Our target was the Fe-S cluster assembly protein HesB from Bacilli, possibly just one domain of it: MNITNEAIDFMKDALVEEEIKSVRICTEAGCCGPTLGLIVAAPEATDDVKDFNGLTFAVANDAEAMAENVTLDVESTEDGVSLVLRGLQQTC

Our starting binder was this nanobody, numbered sequentially along its chain: EVQLVESGGGLVQPGGSLRLSCAASGGTISNINIGWFRQAPGKEREFVAAIKPRFGLKAYADSVKGRFTISADNSKNTAYLQMNSLKPEDTAVYYCAKRRRGRAEDWGQGTLVTVSS

Modelled complex:
Amino acid sequence: MNITNEAIDFMKDALVEEEIKSVRICTEAGCCGPTLGLIVAAPEATDDVKDFNGLTFAVANDAEAMAENVTLDVESTEDGVSLVLRGLQQTC
Amino acid sequence: EVQLVESGGGLVQPGGSLRLSCAASGGTISNINIGWFRQAPGKEREFVAAIKPRFGLKAYADSVKGRFTISADNSKNTAYLQMNSLKPEDTAVYYCAKRRRGRAEDWGQGTLVTVSS
């Protein structure tokens, strides 16, 4: 899983108010089948853990296949900047 | 000013599922942080789950982690709490509220969830 520098900085801003300064990428049920969720949580023992300039980022073992070619990026809209998952396969 | 209204509560058997809705009006949910809280009889109100829709960032209480999923649908201006594998200890009045600097604001009437045989 890849993360752009813009997304790293954006995620750090999102965590300013949080006690836990790490994010887990987990599989979640979505409206169109399994998807990825970003959870404020400490890494678990089997996670693939990376550090990006002080952002701890953990990919859960069951999410590794889905996240393999996914990029966490930012996208500008009229309402401001939002985080997006690019390359995530969806059937909806 | 954004206003939030809960719905979707009911009676469900242990092991069952239920989806709560938190409908917003007077503004878009993409600009606010939303939390679900619950209060069982004789207990203090406790945090359940939260979402920051702009970031797609979620948080869960340990007691519901893996069983509950929070989401937001911007097209319907509604946040959802999907509750699976329900237990009797999940019985409570559930509230959605705006979160600001870790504080919950503008509580509604809530929606009752009863998990019982």

Every structure and effect you will hear about was predicted by computer, and none was measured.

The first candidate was S30R/N33D/R101G/R103L. In the nanobody, S30 in CDR1 grazed the target's D79, R101 in CDR3 grazed its E17, and the other two had no steady partner. These mutations had a neutral influence on predicted binding, so the starting design remained the current lead. R30 hydrogen-bonded to the target's D79, V81 and S82, but the binder's R54 lost bonds to that same stretch, and D33 sat near the like charge of the target's E18. Gains and losses may have cancelled.

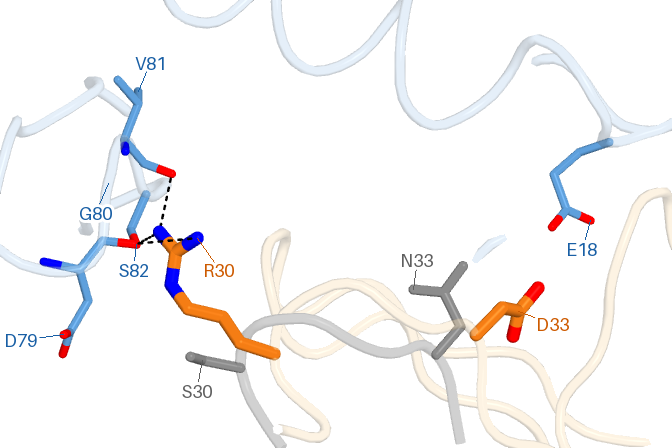
Here are S30R/N33D near the target's E18 and D79 to S82, with old side chains gray, new ones orange and target residues blue. Only one of the repeated predictions is pictured each time, with dashes for its possible hydrogen bonds; the text follows the consensus of the predictions, so the two can differ.

Next came T28K/G102E. T28, in CDR1, had no steady contact, and G102, in CDR3, only brushed the target's E17. The predicted effect was stronger binding, and this became the current lead. K28 formed a salt bridge with the target's D79, while E102 hardly touched anything. The charge pair on that acidic loop was the plausible reason, though the mutations weren't separated.

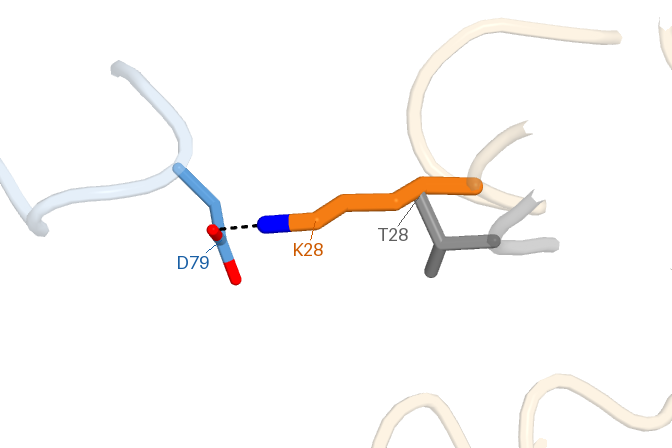
This is T28K beside the target's D79.

Then K28P/R54V/L57W/K58N. Besides K28 with its salt bridge, this involved three CDR2 residues: R54 bonded to the target's backbone at D79, V81 and L83; L57 lay against its M11, V23, L38 and V40; and K58 paired with its E28. The predicted verdict was a large loss. No reliable complex emerged, perhaps because so many anchors changed together.

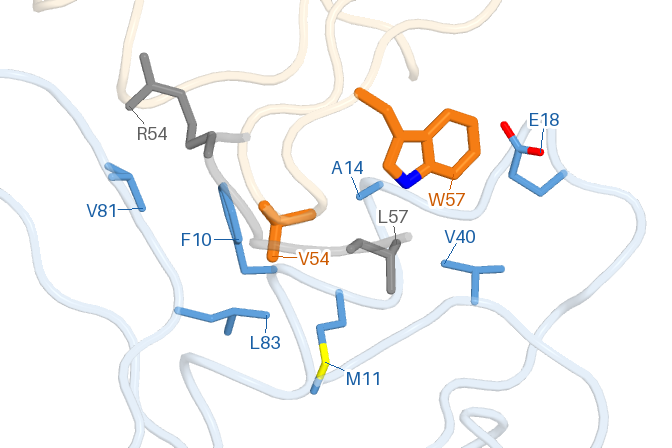
R54V/L57W appear with the target's F10, M11, V40, V81 and L83.

In F55L/R99L, the CDR2 phenylalanine had rested on the target's helix at F10 and A14, and the CDR3 arginine had skimmed its E18. The pair strongly disfavored binding in the prediction. The nanobody could not be placed with confidence, so we had no contacts to tell us which mutation mattered.

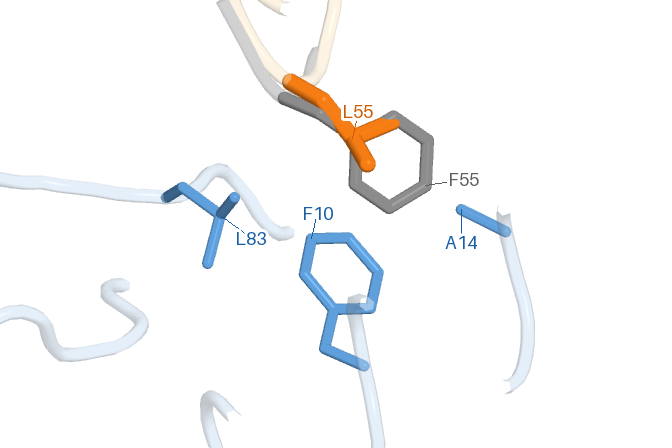
Here is F55L against the target's F10, A14 and L83.

K28N/F55Y/L57P/E102D replaced the lysine paired with the target's D79, both hydrophobic CDR2 contacts, and a glutamate at the fringe. Binding was expected to get much weaker. Again there was no dependable structure. Proline restricts the backbone, and I would suspect it sat badly beside the binder's K58, whose backbone bonded to the target's strand at L38 and V40.

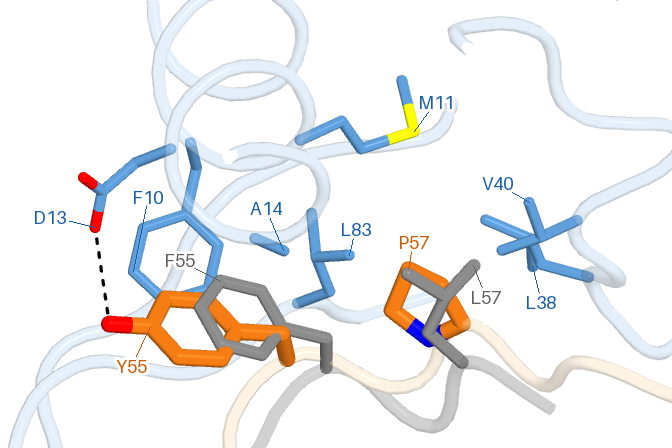
L57P/F55Y are shown among the target's F10, M11, A14, L38 and V40.

Now consider S30L/N33D/F55L/G56L. S30 and N33 had no steady partners, F55 lay on the target's F10 and A14, and G56 barely reached its L38. The computed verdict was a gain, giving a new current lead. L55 kept those helix contacts and added the target's L15 and L83, L56 covered its strand from L83 to L85, and L30 leaned on its D79. Burying more hydrophobic surface probably helped, despite D33 lying near the target's E18. So leucine could serve at 55, which cast suspicion on R99L in the earlier pair.

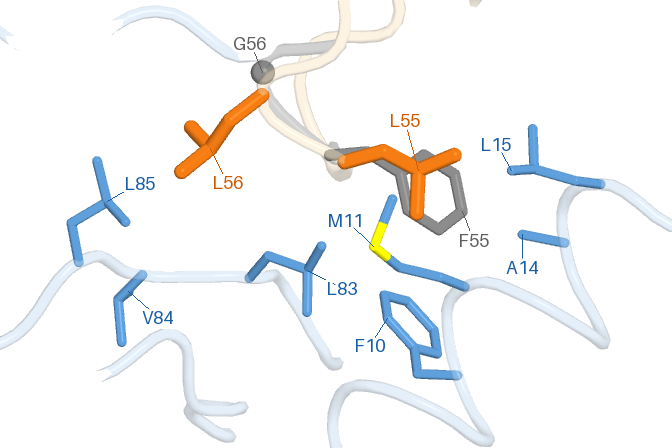
This view has F55L/G56L with the target's F10, A14, L15 and L83 to L85.

From there came L30I/R54L/L55I/A59V. L30 touched the target's D79, R54 bonded to its backbone, L55 sat between its helix and L83, and A59 grazed its V40. These mutations heavily disfavored modelled binding. L54 kept the backbone pairing with the target's L83, but leucine cannot supply arginine's side-chain bonds to D79 and V81, a likely cost. Both isoleucines also gave up some packing.

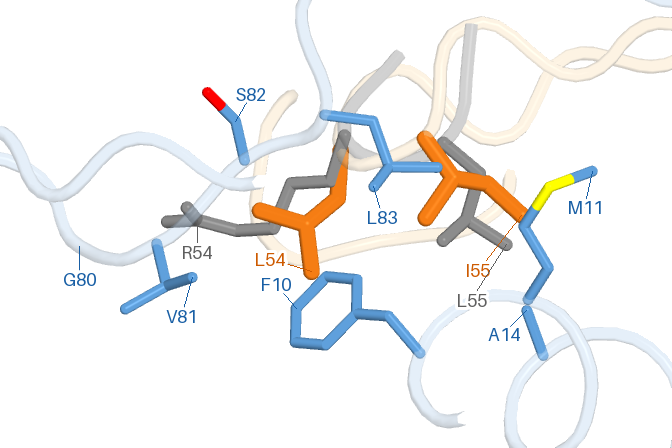
L55I/R54L are drawn with the target's F10, A14 and G80 to L83.

N31T/L55F changed a CDR1 asparagine that brushed the target's D79 and the leucine on its F10, A14, L15 and L83. Expected binding was neither stronger nor weaker, and the current lead stayed. T31 made no steady contact, and F55 kept all those partners except L15. Apparently this site accepted either hydrophobic shape.

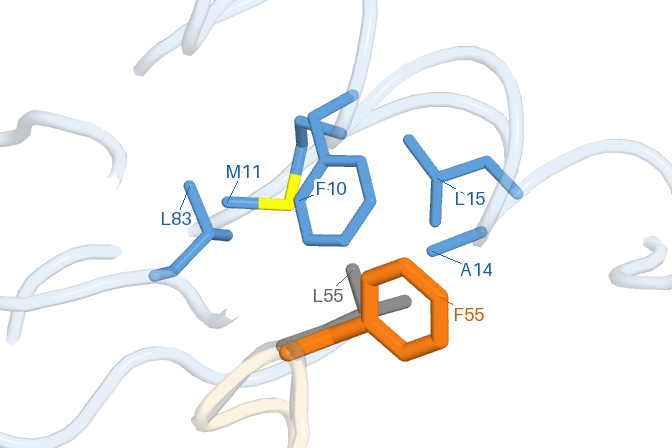
Here is L55F by the target's F10, A14, L15 and L83.

K28F/L30K altered the two residues on the target's D79, one a salt bridge and one a packing contact. The predicted verdict was a loss. F28 found no partner, and K30 took over the salt bridge, while the binder's K52 lost its own with the target's E18. A relocated charge seemed not to replace lysine and leucine together.

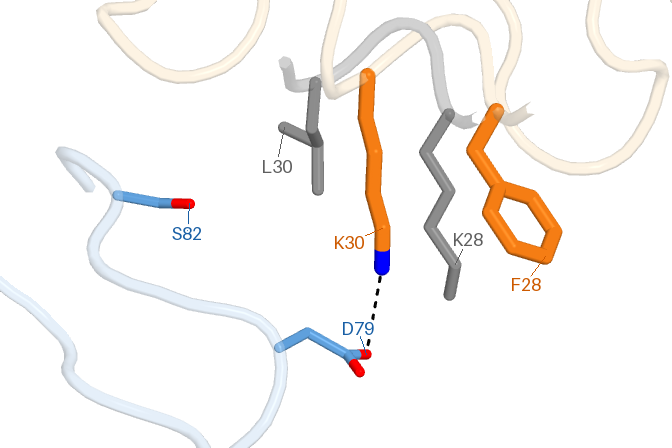
L30K/K28F appear near the target's D79 and S82.

With N31K/A59L, the old residues only grazed the target's D79 and V40, respectively. The pair disfavored binding in the model. Yet K31 gained a salt bridge to D79, and L59 packed against V40. The binder's L57 did slip off the target's L15, but that also happened in a neutral candidate, so the contacts didn't explain this result.

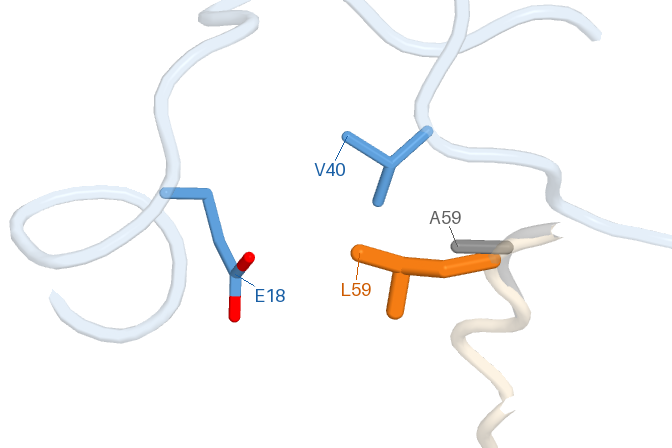
This is A59L with the target's E18 and V40.

Next was L55V/L56H/K58N/A59V. The leucines covered the target's helix and its L83 to L85, K58 paired with its E28, and A59 skimmed its V40. The expected effect was far weaker binding. N58 kept its backbone bonds but lost the salt bridge, V55 touched only the target's F10 and A14, and the more polar H56 let go of its V84. Losing charge pairing and hydrophobic cover together could account for it.

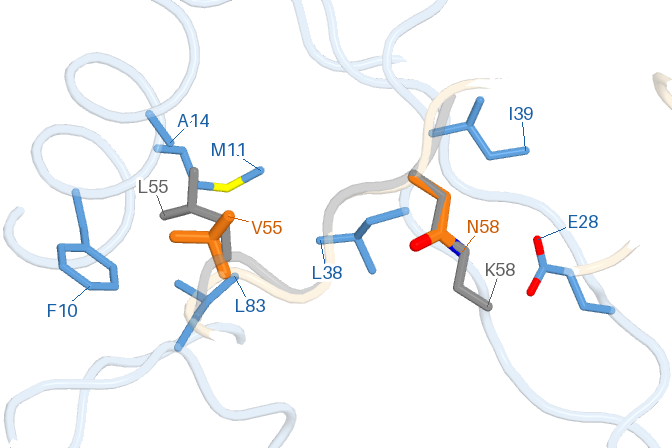
L55V/K58N are shown with the target's F10, A14, E28, L38 and I39.

L55R/L56F/L57K/A59L replaced all three leucines on the target's hydrophobic patch, plus the alanine near its V40. The computed verdict was a severe loss, with no trustworthy arrangement of the complex. Burying two charges among nonpolar side chains would presumably be costly.

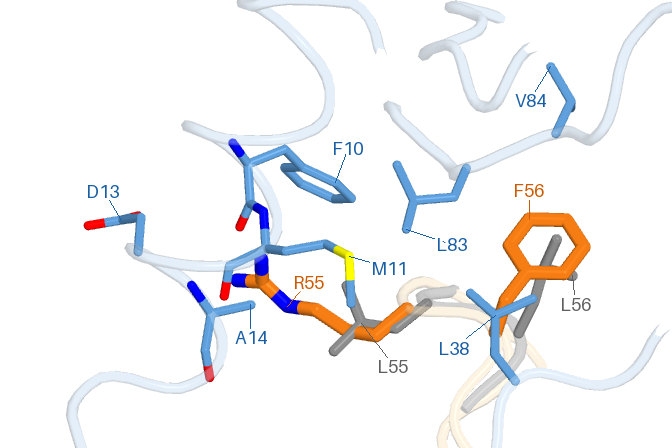
L56F/L55R are laid onto the earlier design's pose, near the target's F10, A14, L38, L83 and V84.

In N31D/L57M, the asparagine had brushed the target's D79, and the leucine had nestled among its L15, V23, L38 and V40. These mutations disfavored predicted binding. M57 reached the target's M11 but left V23 and L38, and D31 had no steady contact. Methionine may have fitted less snugly, or the acidic loop may have repelled the aspartate.

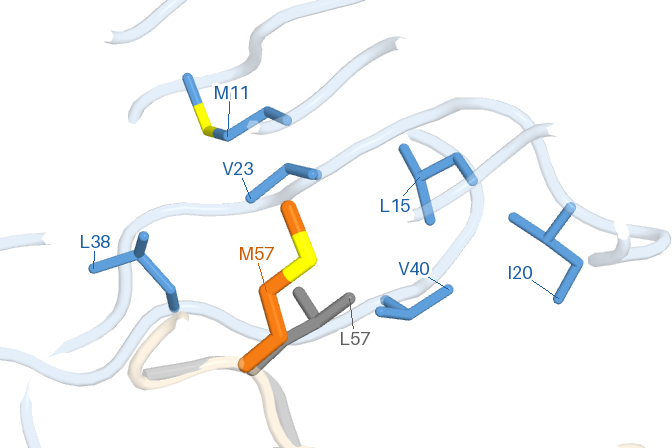
Here is L57M amid the target's M11, L15, V23, L38 and V40.

L55S/L57P/A59F/R101Q took two leucines from the hydrophobic patch, the alanine near the target's V40, and an arginine now paired with its E17. Binding was expected to weaken sharply. S55 retained only the target's F10, P57 only its L38, and Q101 nothing steady. New packing by F59 apparently could not make up for that.

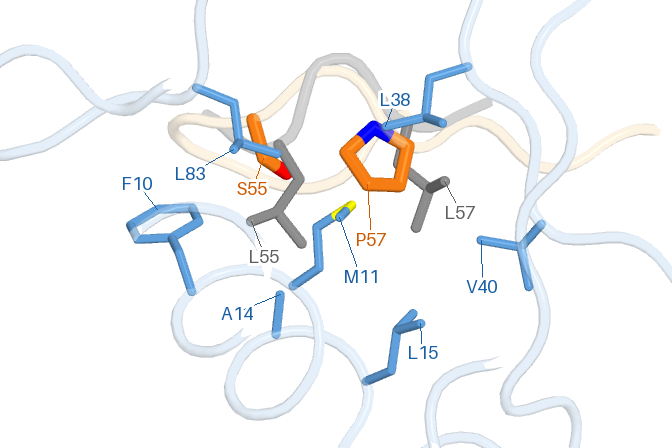
L57P/L55S appear with the target's F10, A14, L15, L38 and V40.

Then came L57S/K58E, at the leucine in the hydrophobic patch and the lysine paired with the target's E28. The predicted verdict was a large loss. No credible complex formed, but serine would leave the patch underfilled, and glutamate would face another negative charge.

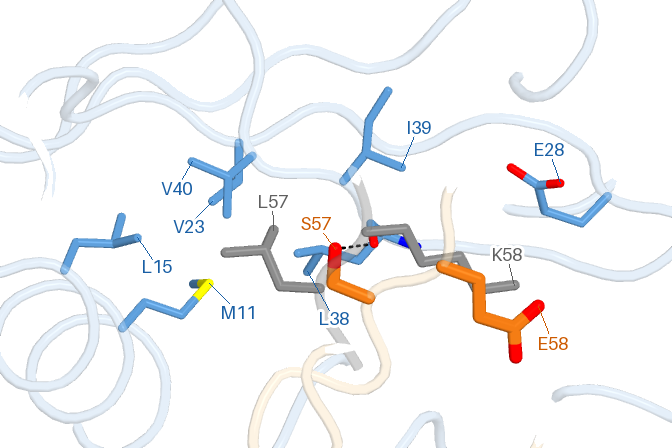
This view shows L57S/K58E by the target's L15, V23, E28, L38 and V40.

R54V/L57M changed the arginine bonded to the target's backbone at D79 and V81, and that same leucine. The pair strongly disfavored computed binding, and the nanobody's position was left uncertain. Since L57M had appeared in a milder loss, removing the arginine was probably the larger cost.

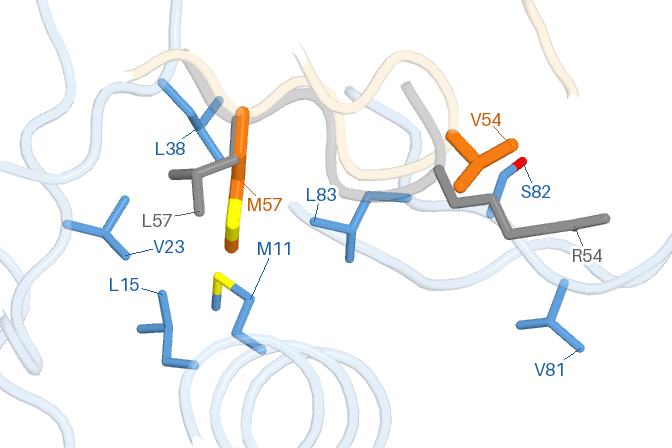
L57M/R54V are drawn with the target's L15, V23, L38 and V81 to L83.

K28A/R101A trimmed two residues that formed salt bridges, to the target's D79 and E17 respectively. The predicted effect was weaker binding. Neither alanine made steady contact, suggesting that at least one of those outlying charge pairs mattered.

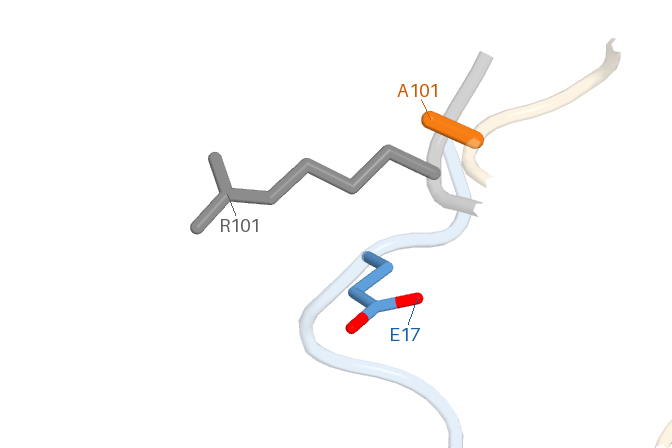
Here is R101A beside the target's E17.

L55V/A104P changed the leucine on the target's F10, A14, L15 and L83, and a CDR3 alanine with no steady partner. The modelled verdict was a gain, and this became the current lead. V55 held all those contacts but L15, the binder's L57 regained the target's M11, and its K52 regained a bond to the A14 backbone. Perhaps valine let CDR2 settle closer, or proline stiffened CDR3; we couldn't separate the two. Valine's earlier loss had come alongside mutations at 56, 58 and 59.

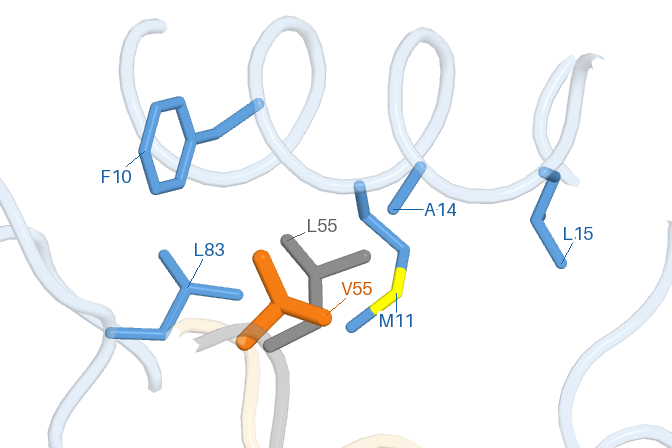
This is L55V against the target's F10, A14, L15 and L83.

L30K/V55S/L56F/L57M replaced the leucine on the target's D79 and the three residues across its hydrophobic patch. These mutations greatly disfavored predicted binding. K30 gained a salt bridge to D79, but S55 left the target's A14, F56 its V84, and M57 its M11 and V23. The binder's R54 and Y60 lost contacts too, so CDR2 as a whole probably sat less well.

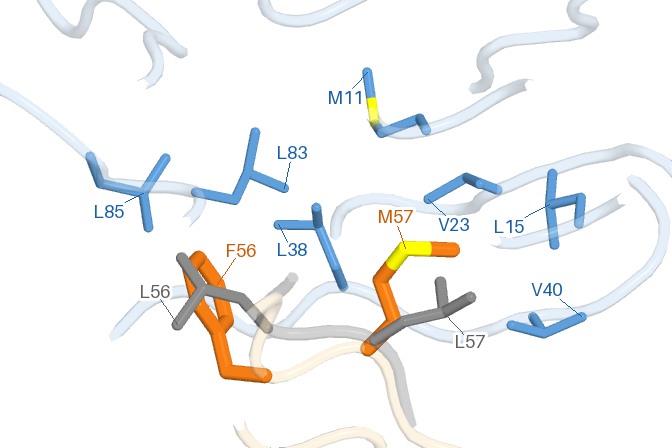
L57M/L56F appear among the target's L15, V23, L38, V40, L83 and L85.

The best design overall was therefore the L55V/A104P candidate. It carried T28K/S30L/N33D/F55V/G56L/G102E/A104P relative to the start, and was predicted to bind far better, with a confidently modelled interface. Here is its sequence: EVQLVESGGGLVQPGGSLRLSCAASGGKILNIDIGWFRQAPGKEREFVAAIKPRVLLKAYADSVKGRFTISADNSKNTAYLQMNSLKPEDTAVYYCAKRRRERPEDWGQGTLVTVSS

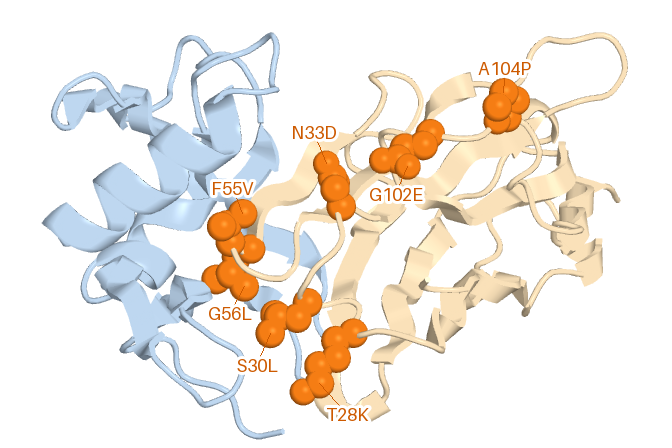
The whole final complex has the target pale blue, the binder pale orange, and side chains that differ from the start as orange spheres.

So what did this target want? The predictions favored a hydrophobic center in CDR2, facing the patch between the target's helix and strands: valine, leucine or phenylalanine at 55, and leucine at 56 and 57. On either side they favored R54, bonding to the target's backbone at D79, V81 and L83, and K58, pairing with its strand and E28. Around that center, they favored positive charges facing the target's acids: K28 toward D79, with L30 packing alongside, and K52 and the CDR3 arginines toward E17 and E18. The framework's Y60 added a hydrogen bond to the target's E28.

The predictions went against candidates with polar or charged residues at 55 to 57, any replacement tried at 54, 57 or 58, or larger side chains at 59. Those mutations always came with others, so individual blame remained an inference. And an extra salt bridge to the target's D79 did not, in these models, guarantee a gain.